Student: The target is the ribosomal silencing factor RsfS from Actinomycetota: MNARGARALDAREHALLAAEAASDKKAVDLIAMNVADQLVVTDYFVIATGTSDRHVATIAEAVERRMRDAGVHCIGREGEREARWILLDFGDVVMHVFQPAEREFYRLDKLWNDAERLALPEEIASPETAGAGAGAPDGE

The starting minibinder is: MSEEEAKRAAKVLITILMEVAMQVDSEEDLKKVKEAIKIFSANPELAAKLLEEFRKMSPEERLKKAKEVVKEYKEKLARQQ

The two are predicted to dock like this:
Amino acid sequence: MNARGARALDAREHALLAAEAASDKKAVDLIAMNVADQLVVTDYFVIATGTSDRHVATIAEAVERRMRDAGVHCIGREGEREARWILLDFGDVVMHVFQPAEREFYRLDKLWNDAERLALPEEIASPETAGAGAGAPDGE
Amino acid sequence: MSEEEAKRAAKVLITILMEVAMQVDSEEDLKKVKEAIKIFSANPELAAKLLEEFRKMSPEERLKKAKEVVKEYKEKLARQQ
């Protein structure tokens, strides 16, 4: 009985759900990284960029709602007041949503460059702008 | 403290250190903060022990403490080799 495989699959599915929710809100530069071997404290980082404080907050809210609908509780939150960098802790997944300046400066993907990138479906990794046509943000 | 509680404390401390990383001006300091993050991730009981101290610190004090942790950890490893 190797629970490691079953547990990793569940965490992987949760990471994909978080990524999908972020993509539905037009998150930029969306990646997911398997950090289970490097960090011990969680299995995946999902990292997204929002273009403004409102966009960052919208992405984070959508991710939390989607995860909650799948039965995954958010057990920790940081950074919501300023929405420059929001962290949502779901246990086996940690969601990071940055504004562009913070994303560029922090370079989380370089920090864990030896972590395996989770292959995101193209429709998630390259989020559609269909929603933008109906209510596209002006000047943001 | 349970293992889960220590891991949660480590995630909070890592978040604090990521905020410090956003405020540092030099690549050298950024590298030290990154090293501290790795240490706390691999040693969640240490993170839990230090979390409340870090919470009380200013950003400048946090950077200094992170550098001390990195130095002490490297010295510990050197003694074991």

Tutor: All structures and outcomes here are computed, and none is measured in an assay.

Student: Binder Ala21, in helix 1, has no defined contacts, since the starting design has no reliable placement on the target. Is Ala21Val bad news for binding?

Tutor: Neither good nor bad, by the predictions. Valine rests against the target's Trp85 and Tyr106, apparently to little benefit. The starting design remains the parent sequence.

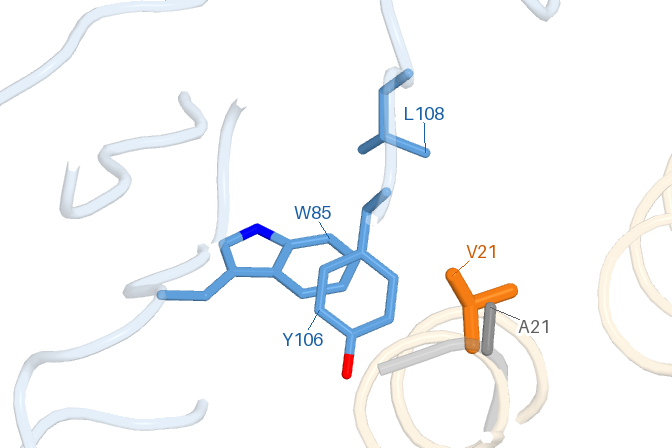
Ala21Val near target Trp85, Tyr106 and Leu108, with the old side chain gray, the new one orange and target residues blue. Throughout, dashed lines are the polar contacts of just the one model drawn; the text follows the consensus of the predictions, so the two can differ.

Student: Binder Met18, on the same helix, also has no defined partners. Does Met18Ile improve binding, or is it a liability?

Tutor: Neither; it's predicted to be neutral and isn't kept. The binder's placement stays uncertain, so this says little about position 18.

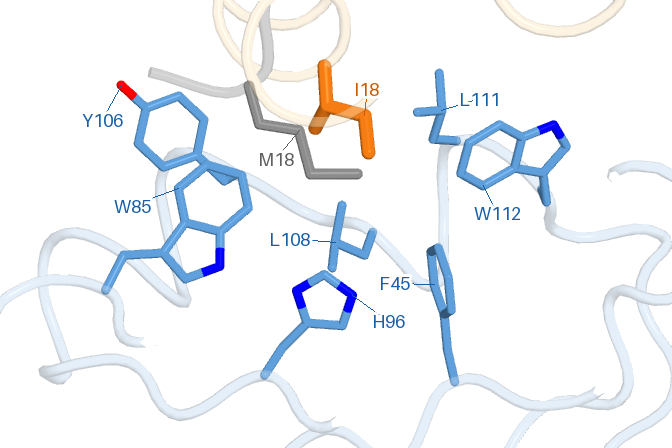
Met18Ile with target Phe45, Trp85, His96 and Trp112.

Student: Binder Glu27, in helix 2, likewise has no settled contacts. Is the Glu27Asp variant a better binder than the parent sequence?

Tutor: Yes, it's predicted to be far better, and it becomes the parent sequence. The binder now has a defined placement, with Asp27 forming a salt bridge to target Lys110. The shorter side chain may hold the same charge in a better position, though that hardly explains so large a change.

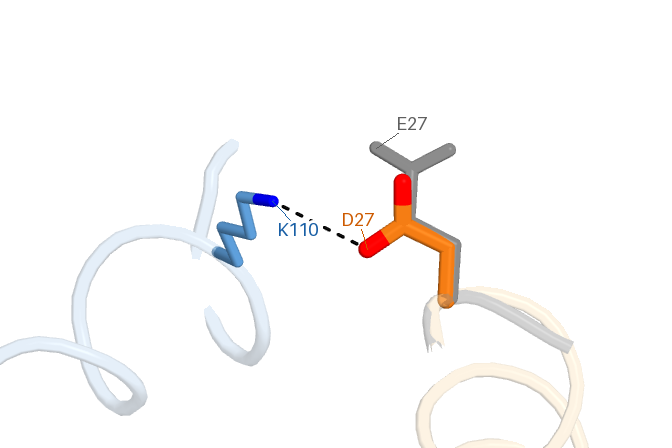
Glu27Asp with target Lys110.

Student: Now binder Val12 lies against target Glu78, Ala21 against target Leu111, and Arg55 forms a salt bridge with that same Glu78. Val12Glu + Ala21Pro + Arg55Glu: good idea or bad idea?

Tutor: Bad idea; predicted binding drops sharply. Neither new glutamate finds a lasting partner, and Pro21 only grazes target Phe105. Target Glu78 may repel the added acids, and proline may disrupt helix 1, but the swaps can't be judged separately.

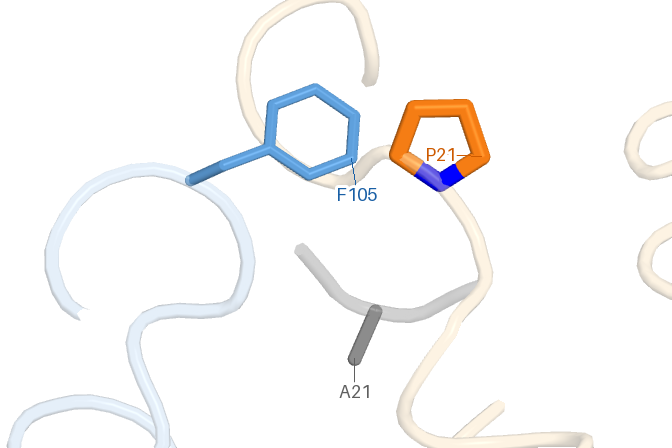
Ala21Pro with target Phe105.

Student: Binder Glu4, early in helix 1, has no persistent target contact. Is Glu4Arg harmful or helpful?

Tutor: Very harmful, according to the predictions. Arginine finds no partner either, and binder Lys11 gains a hydrogen bond to the backbone of target Val41, so the contacts don't explain the loss. Possibly the positive charge destabilizes the start of the helix, where acids are generally preferred.

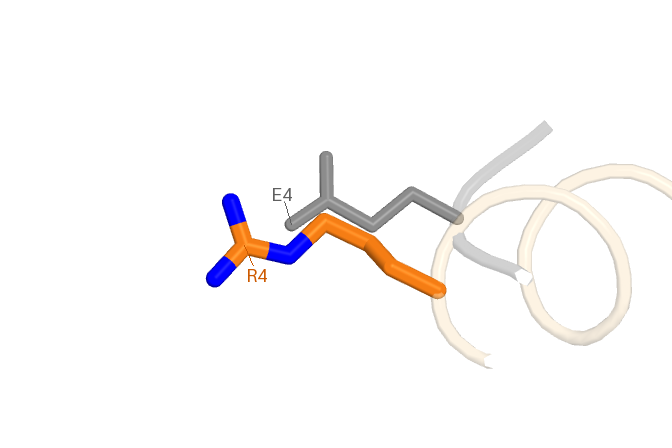
Glu4Arg, with no target residue close enough to be drawn.

Student: Binder Lys38, in helix 2, just brushes the target's Gln38 and Asp114. Is Lys38Gln bad news?

Tutor: Neither good nor bad; predicted binding is about level, and the parent sequence stays. The glutamine still brushes target Gln38, while binder Lys34 comes to rest on target Trp112. The charge at binder position 38 seems dispensable.

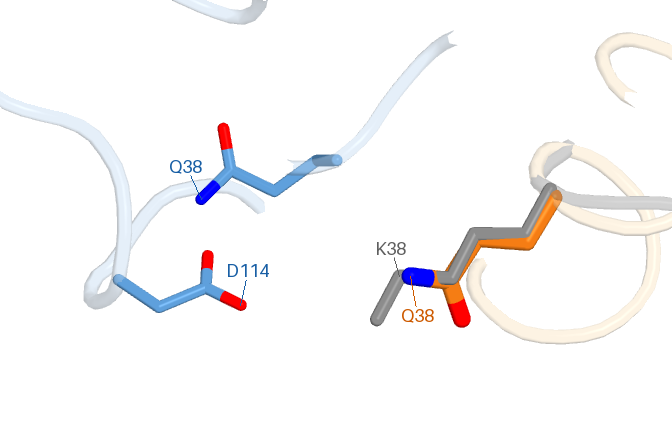
Lys38Gln with target Gln38 and Asp114.

Student: Binder Arg8 hydrogen-bonds to the backbone of target Ile75 and lies on Gly76. Binder Ile37 sits against target Leu111 and Trp112, and binder Arg62 pairs with target Glu80. Does Arg8Lys + Ile37Gln + Arg62Met improve binding, or is it a liability?

Tutor: It's a large predicted liability. Lys8 keeps only target Gly76, Gln37 keeps only target Trp112, and Met62 has no partner. Binder Met18 also leaves target Ile47 and Trp112. Weaker hydrophobic packing and lost polar bonds could both contribute, and no single swap can be blamed.

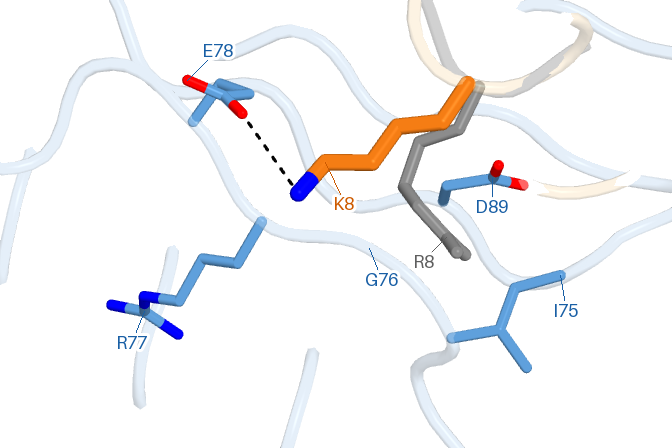
Arg8Lys with target Ile75, Gly76 and Asp89.

Student: Binder Glu19, in helix 1, makes only glancing contact with target Trp85. Does Glu19Gln give a better binder than the parent sequence?

Tutor: No, a far poorer one in the predictions. Glutamine settles against that tryptophan, but binder Ile14 loses target Phe45, and binder Thr15 loses target His96 and Phe98. Removing the charge may shift the helix, although the local contacts don't show why.

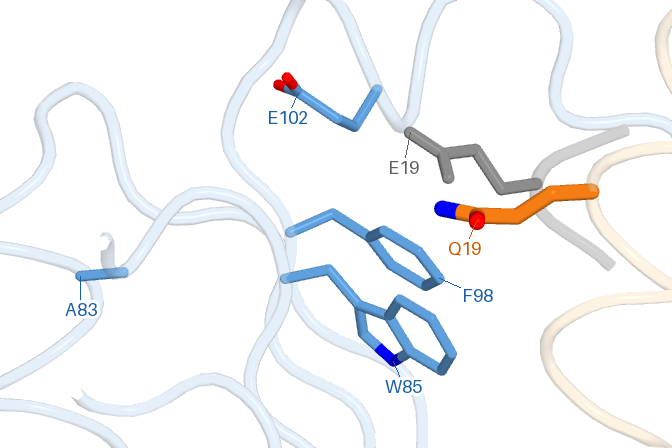
Glu19Gln with target Trp85, Phe98 and Glu102.

Student: Binder Arg8 still touches target Gly76 and the backbone of Ile75. Arg8Thr: good idea or bad idea?

Tutor: Bad idea; computed binding falls steeply. Threonine keeps target Gly76 and hydrogen-bonds to Asp89, but gives up Ile75. Binder Ile14 and Thr15 lose the same partners as with Glu19Gln, while binder Glu19 gains target Tyr106. A short, beta-branched side chain may suit this helix poorly, but that is an inference.

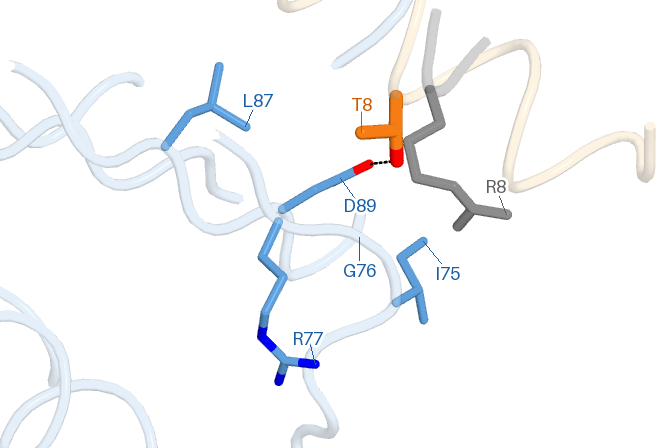
Arg8Thr with target Ile75, Gly76 and Asp89.

Student: Binder Leu30, in helix 2, nestles against target Lys110 and Leu111. Is Leu30Ser harmful or helpful?

Tutor: Severely harmful, the predictions say, and the binder no longer has a reliable placement. Serine is probably too small to cover the target's leucine and the hydrocarbon part of its lysine.

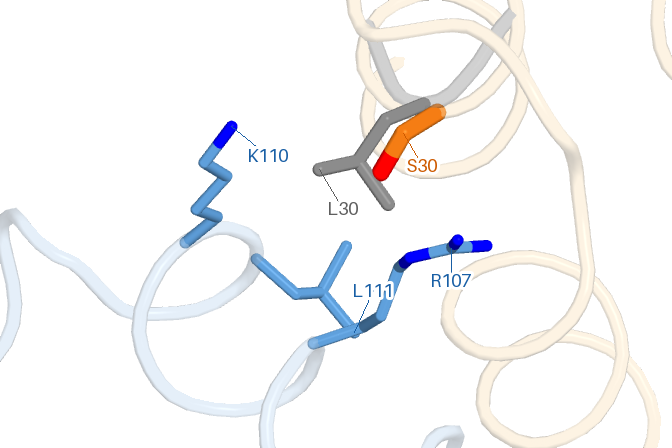
Leu30Ser with target Arg107, Lys110 and Leu111.

Student: Binder Thr15 contacts target Trp85, His96 and Phe98, with a hydrogen bond to the histidine. Binder Ala21 touches target Leu111, and the backbone of binder Val24, in a loop, bonds to target Arg107. Is Thr15Asp + Ala21Met + Val24Glu bad news?

Tutor: Yes, very bad news for predicted binding, and the binder docks differently. Asp15 ends up near the like charge of target Asp89. Met21 lies on target Trp85, and both Met21 and Glu24 make backbone hydrogen bonds to target Tyr106. An acid probably fits the aromatic patch badly, though any of the swaps could drive the shift.

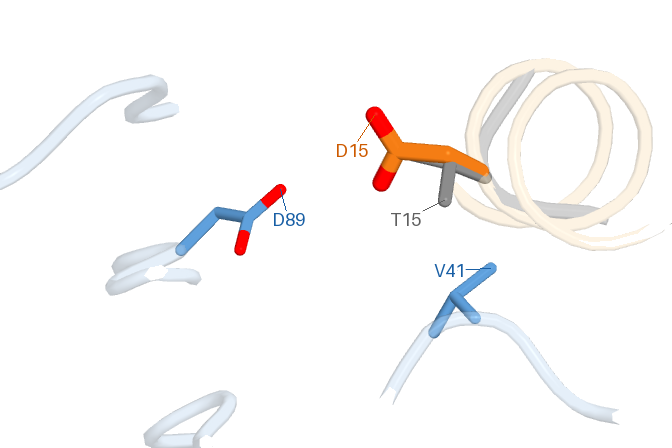
Thr15Asp with target Val41 and Asp89.

Student: Binder Val12 rests on target Glu78, and binder Thr15 on that aromatic patch. Binder Ser41 touches target Leu39 and hydrogen-bonds to the backbone of target Val40 and Val41. Does Val12Tyr + Thr15Val + Ser41Trp improve binding, or is it a liability?

Tutor: It's a major predicted liability, leaving no trustworthy placement. The new aromatic rings may be too bulky, and the hydroxyls at binder positions 15 and 41 are gone. Which matters most is unresolved.

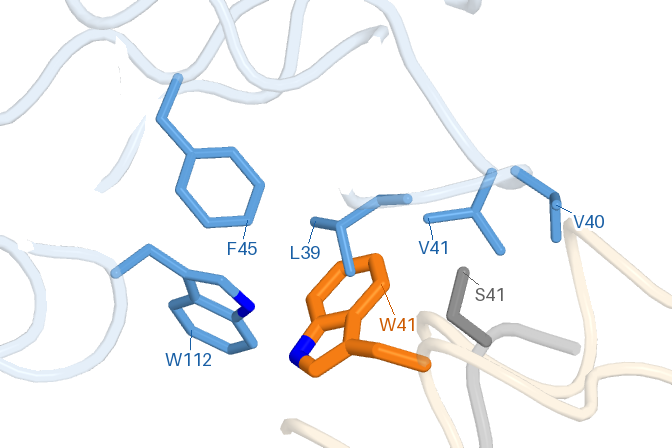
Ser41Trp with target Leu39, Val40 and Val41.

Student: Back to binder Arg8, beside target Ile75 and Gly76. Is the Arg8His variant a better binder than the parent sequence?

Tutor: Yes, it's predicted to be better, and it becomes the parent sequence. Histidine lies on target Gly76 and Asp89, hydrogen-bonding to the latter. Binder Lys11 gains the backbone of target Val41, and binder Met18 and Glu19 gain target Trp85. Threonine also bonds to Asp89 and causes the same losses at binder Ile14 and Thr15 seen here, so those changes can't explain the opposite outcomes. Perhaps the flat ring fits this stretch of strand better.

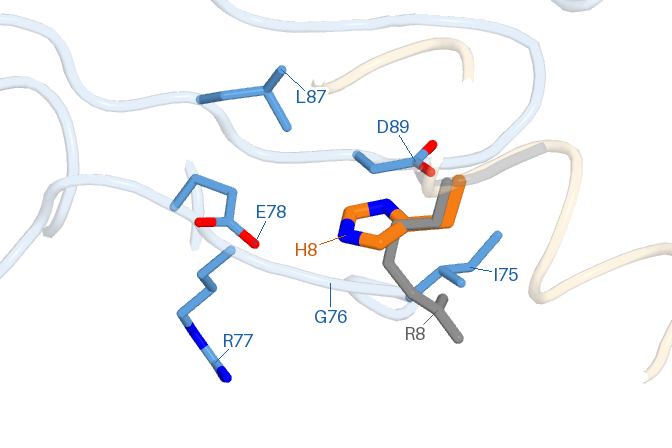
Arg8His with target Gly76, Leu87 and Asp89.

Student: Binder Lys7 leans on target Val41. Binder Met18 sits among target Phe45, Trp85, His96 and Trp112, and binder Glu19 touches Trp85 too. Lys7Val + Met18Gly + Glu19Asp: good idea or bad idea?

Tutor: Bad idea; expected affinity falls a long way. Val7 keeps its partner, but Gly18 merely skims target Leu111, Asp19 loses contact, and binder Met22 leaves target Trp85. Glycine likely empties the aromatic pocket and loosens the helix, though its effect isn't isolated.

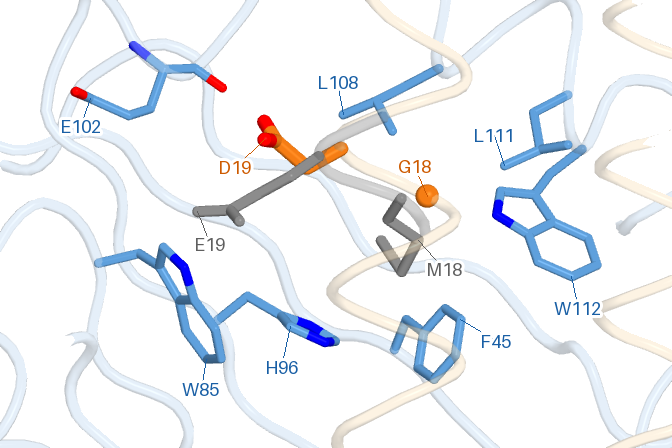
Met18Gly and Glu19Asp with target Phe45, Trp85, His96 and Trp112.

Student: Binder Thr15 now lies against target Trp85, Leu87 and His96, binder Leu30 against target Lys110 and Leu111, and binder Lys38 against target Gln38. Is Thr15Ala + Leu30Met + Lys38Leu harmful or helpful?

Tutor: Helpful, by the predictions, and all three swaps enter the parent sequence. Ala15 touches the same neighbors only lightly, Met30 adds target Arg107, and Leu38 stays on target Gln38. Binder Met18 also gains target Leu111. A smaller residue at 15 and a longer one at 30 may seat the helices better, but the credit belongs to the set.

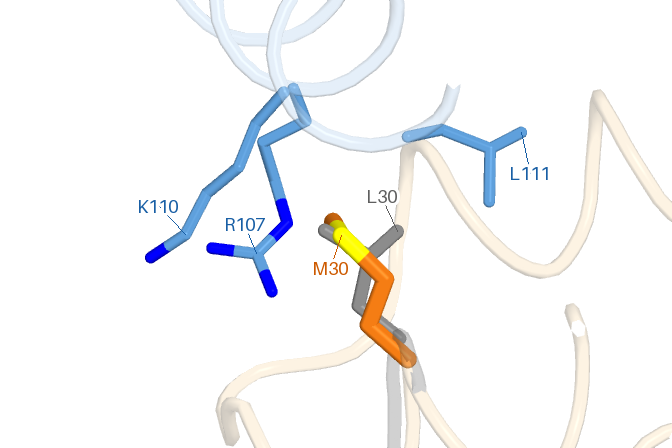
Leu30Met with target Arg107, Lys110 and Leu111.

Student: Binder Ala21 still sits against target Leu111. Is Ala21Gln bad news?

Tutor: Yes, predicted binding is much weaker. Glutamine reaches target Arg107 as well as Leu111, but binder Met18 loses target Trp85 and His96, and binder Glu19 loses its salt bridge to target Arg84. The longer side chain may push helix 1 out of position. Valine's neutral result comes from a design with no settled placement, so it doesn't show that there is room here.

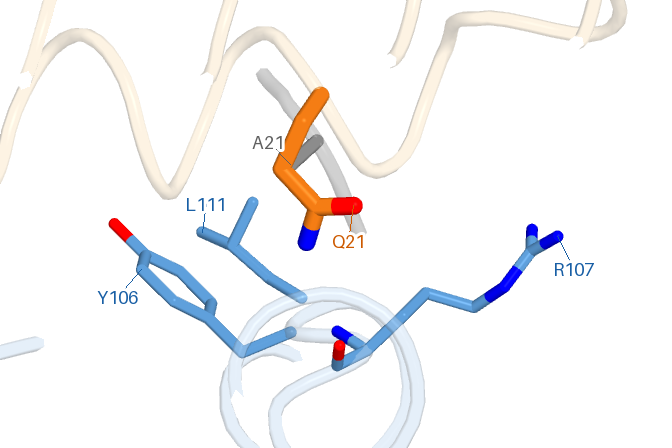
Ala21Gln with target Tyr106, Arg107 and Leu111.

Student: Binder Met30 spans target Arg107, Lys110 and Leu111. Does Met30Gln improve binding, or is it a liability?

Tutor: Neither; it's computed to be neutral, and methionine stays. Glutamine keeps target Leu111 and hydrogen-bonds to the backbone of Arg107, perhaps offsetting the lost packing. Considering serine too, reach seems to matter more here than being strictly nonpolar.

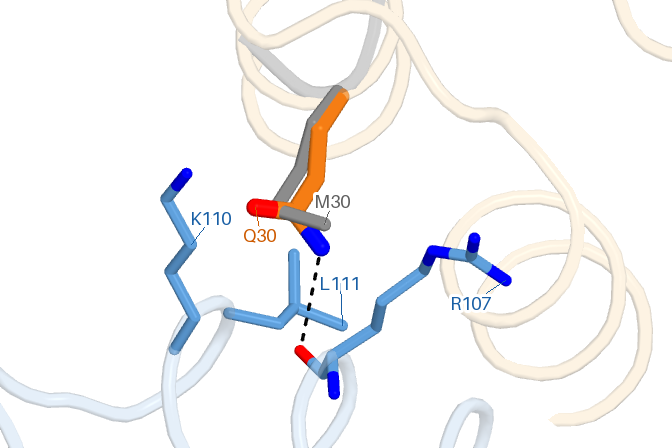
Met30Gln with target Arg107, Lys110 and Leu111.

Student: Which design comes out best overall?

Tutor: The one carrying Arg8His + Thr15Ala + Glu27Asp + Leu30Met + Lys38Leu, predicted to bind far better than the start, with a confidently modelled interface: MSEEEAKHAAKVLIAILMEVAMQVDSDEDMKKVKEAILIFSANPELAAKLLEEFRKMSPEERLKKAKEVVKEYKEKLARQQ

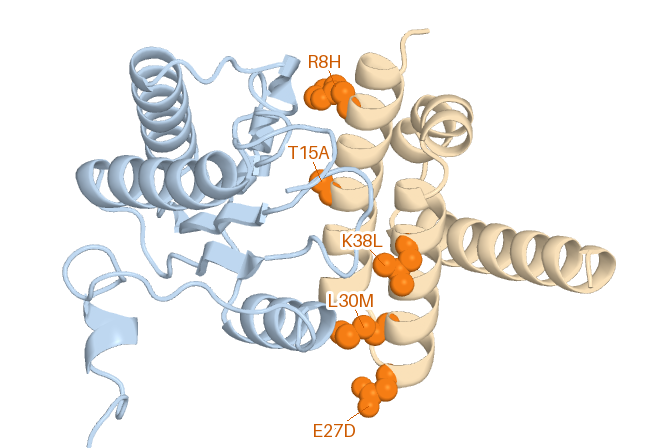
The whole final complex, with the target pale blue, the binder pale orange and side chains that differ from the start as orange spheres.

Student: So what does this target want from a binder?

Tutor: The predictions favor a hydrophobic center bordered by polar contacts. On binder helix 1, Met18 fills the pocket of target Phe45, Trp85, His96, Leu111 and Trp112, while binder Met22 covers target Trp85, Phe98 and Leu108. Alanine suits binder positions 15 and 21. On helix 2, position 30 needs enough length to cover target Leu111, binder Ile37 meets target Trp112, and position 38 seems tolerant.

Around that center, the best-supported choices are binder Asp27 facing target Lys110 and binder His8 facing target Asp89. The modelled complex also has salt bridges from binder Lys11, Glu19, Lys34 and Arg55 to target Asp89, Arg84, Asp114 and Glu78, respectively, and binder Ser41 bonds to a target loop's backbone.

The predictions disfavor the binder swaps Glu4Arg, Arg8Thr, Glu19Gln, Ala21Gln and Leu30Ser. Less certainly, because the evidence comes from combined swaps, they argue against glycine at binder position 18, proline at 21, acids at 12, 15 or 55, and bulky rings at 12 or 41.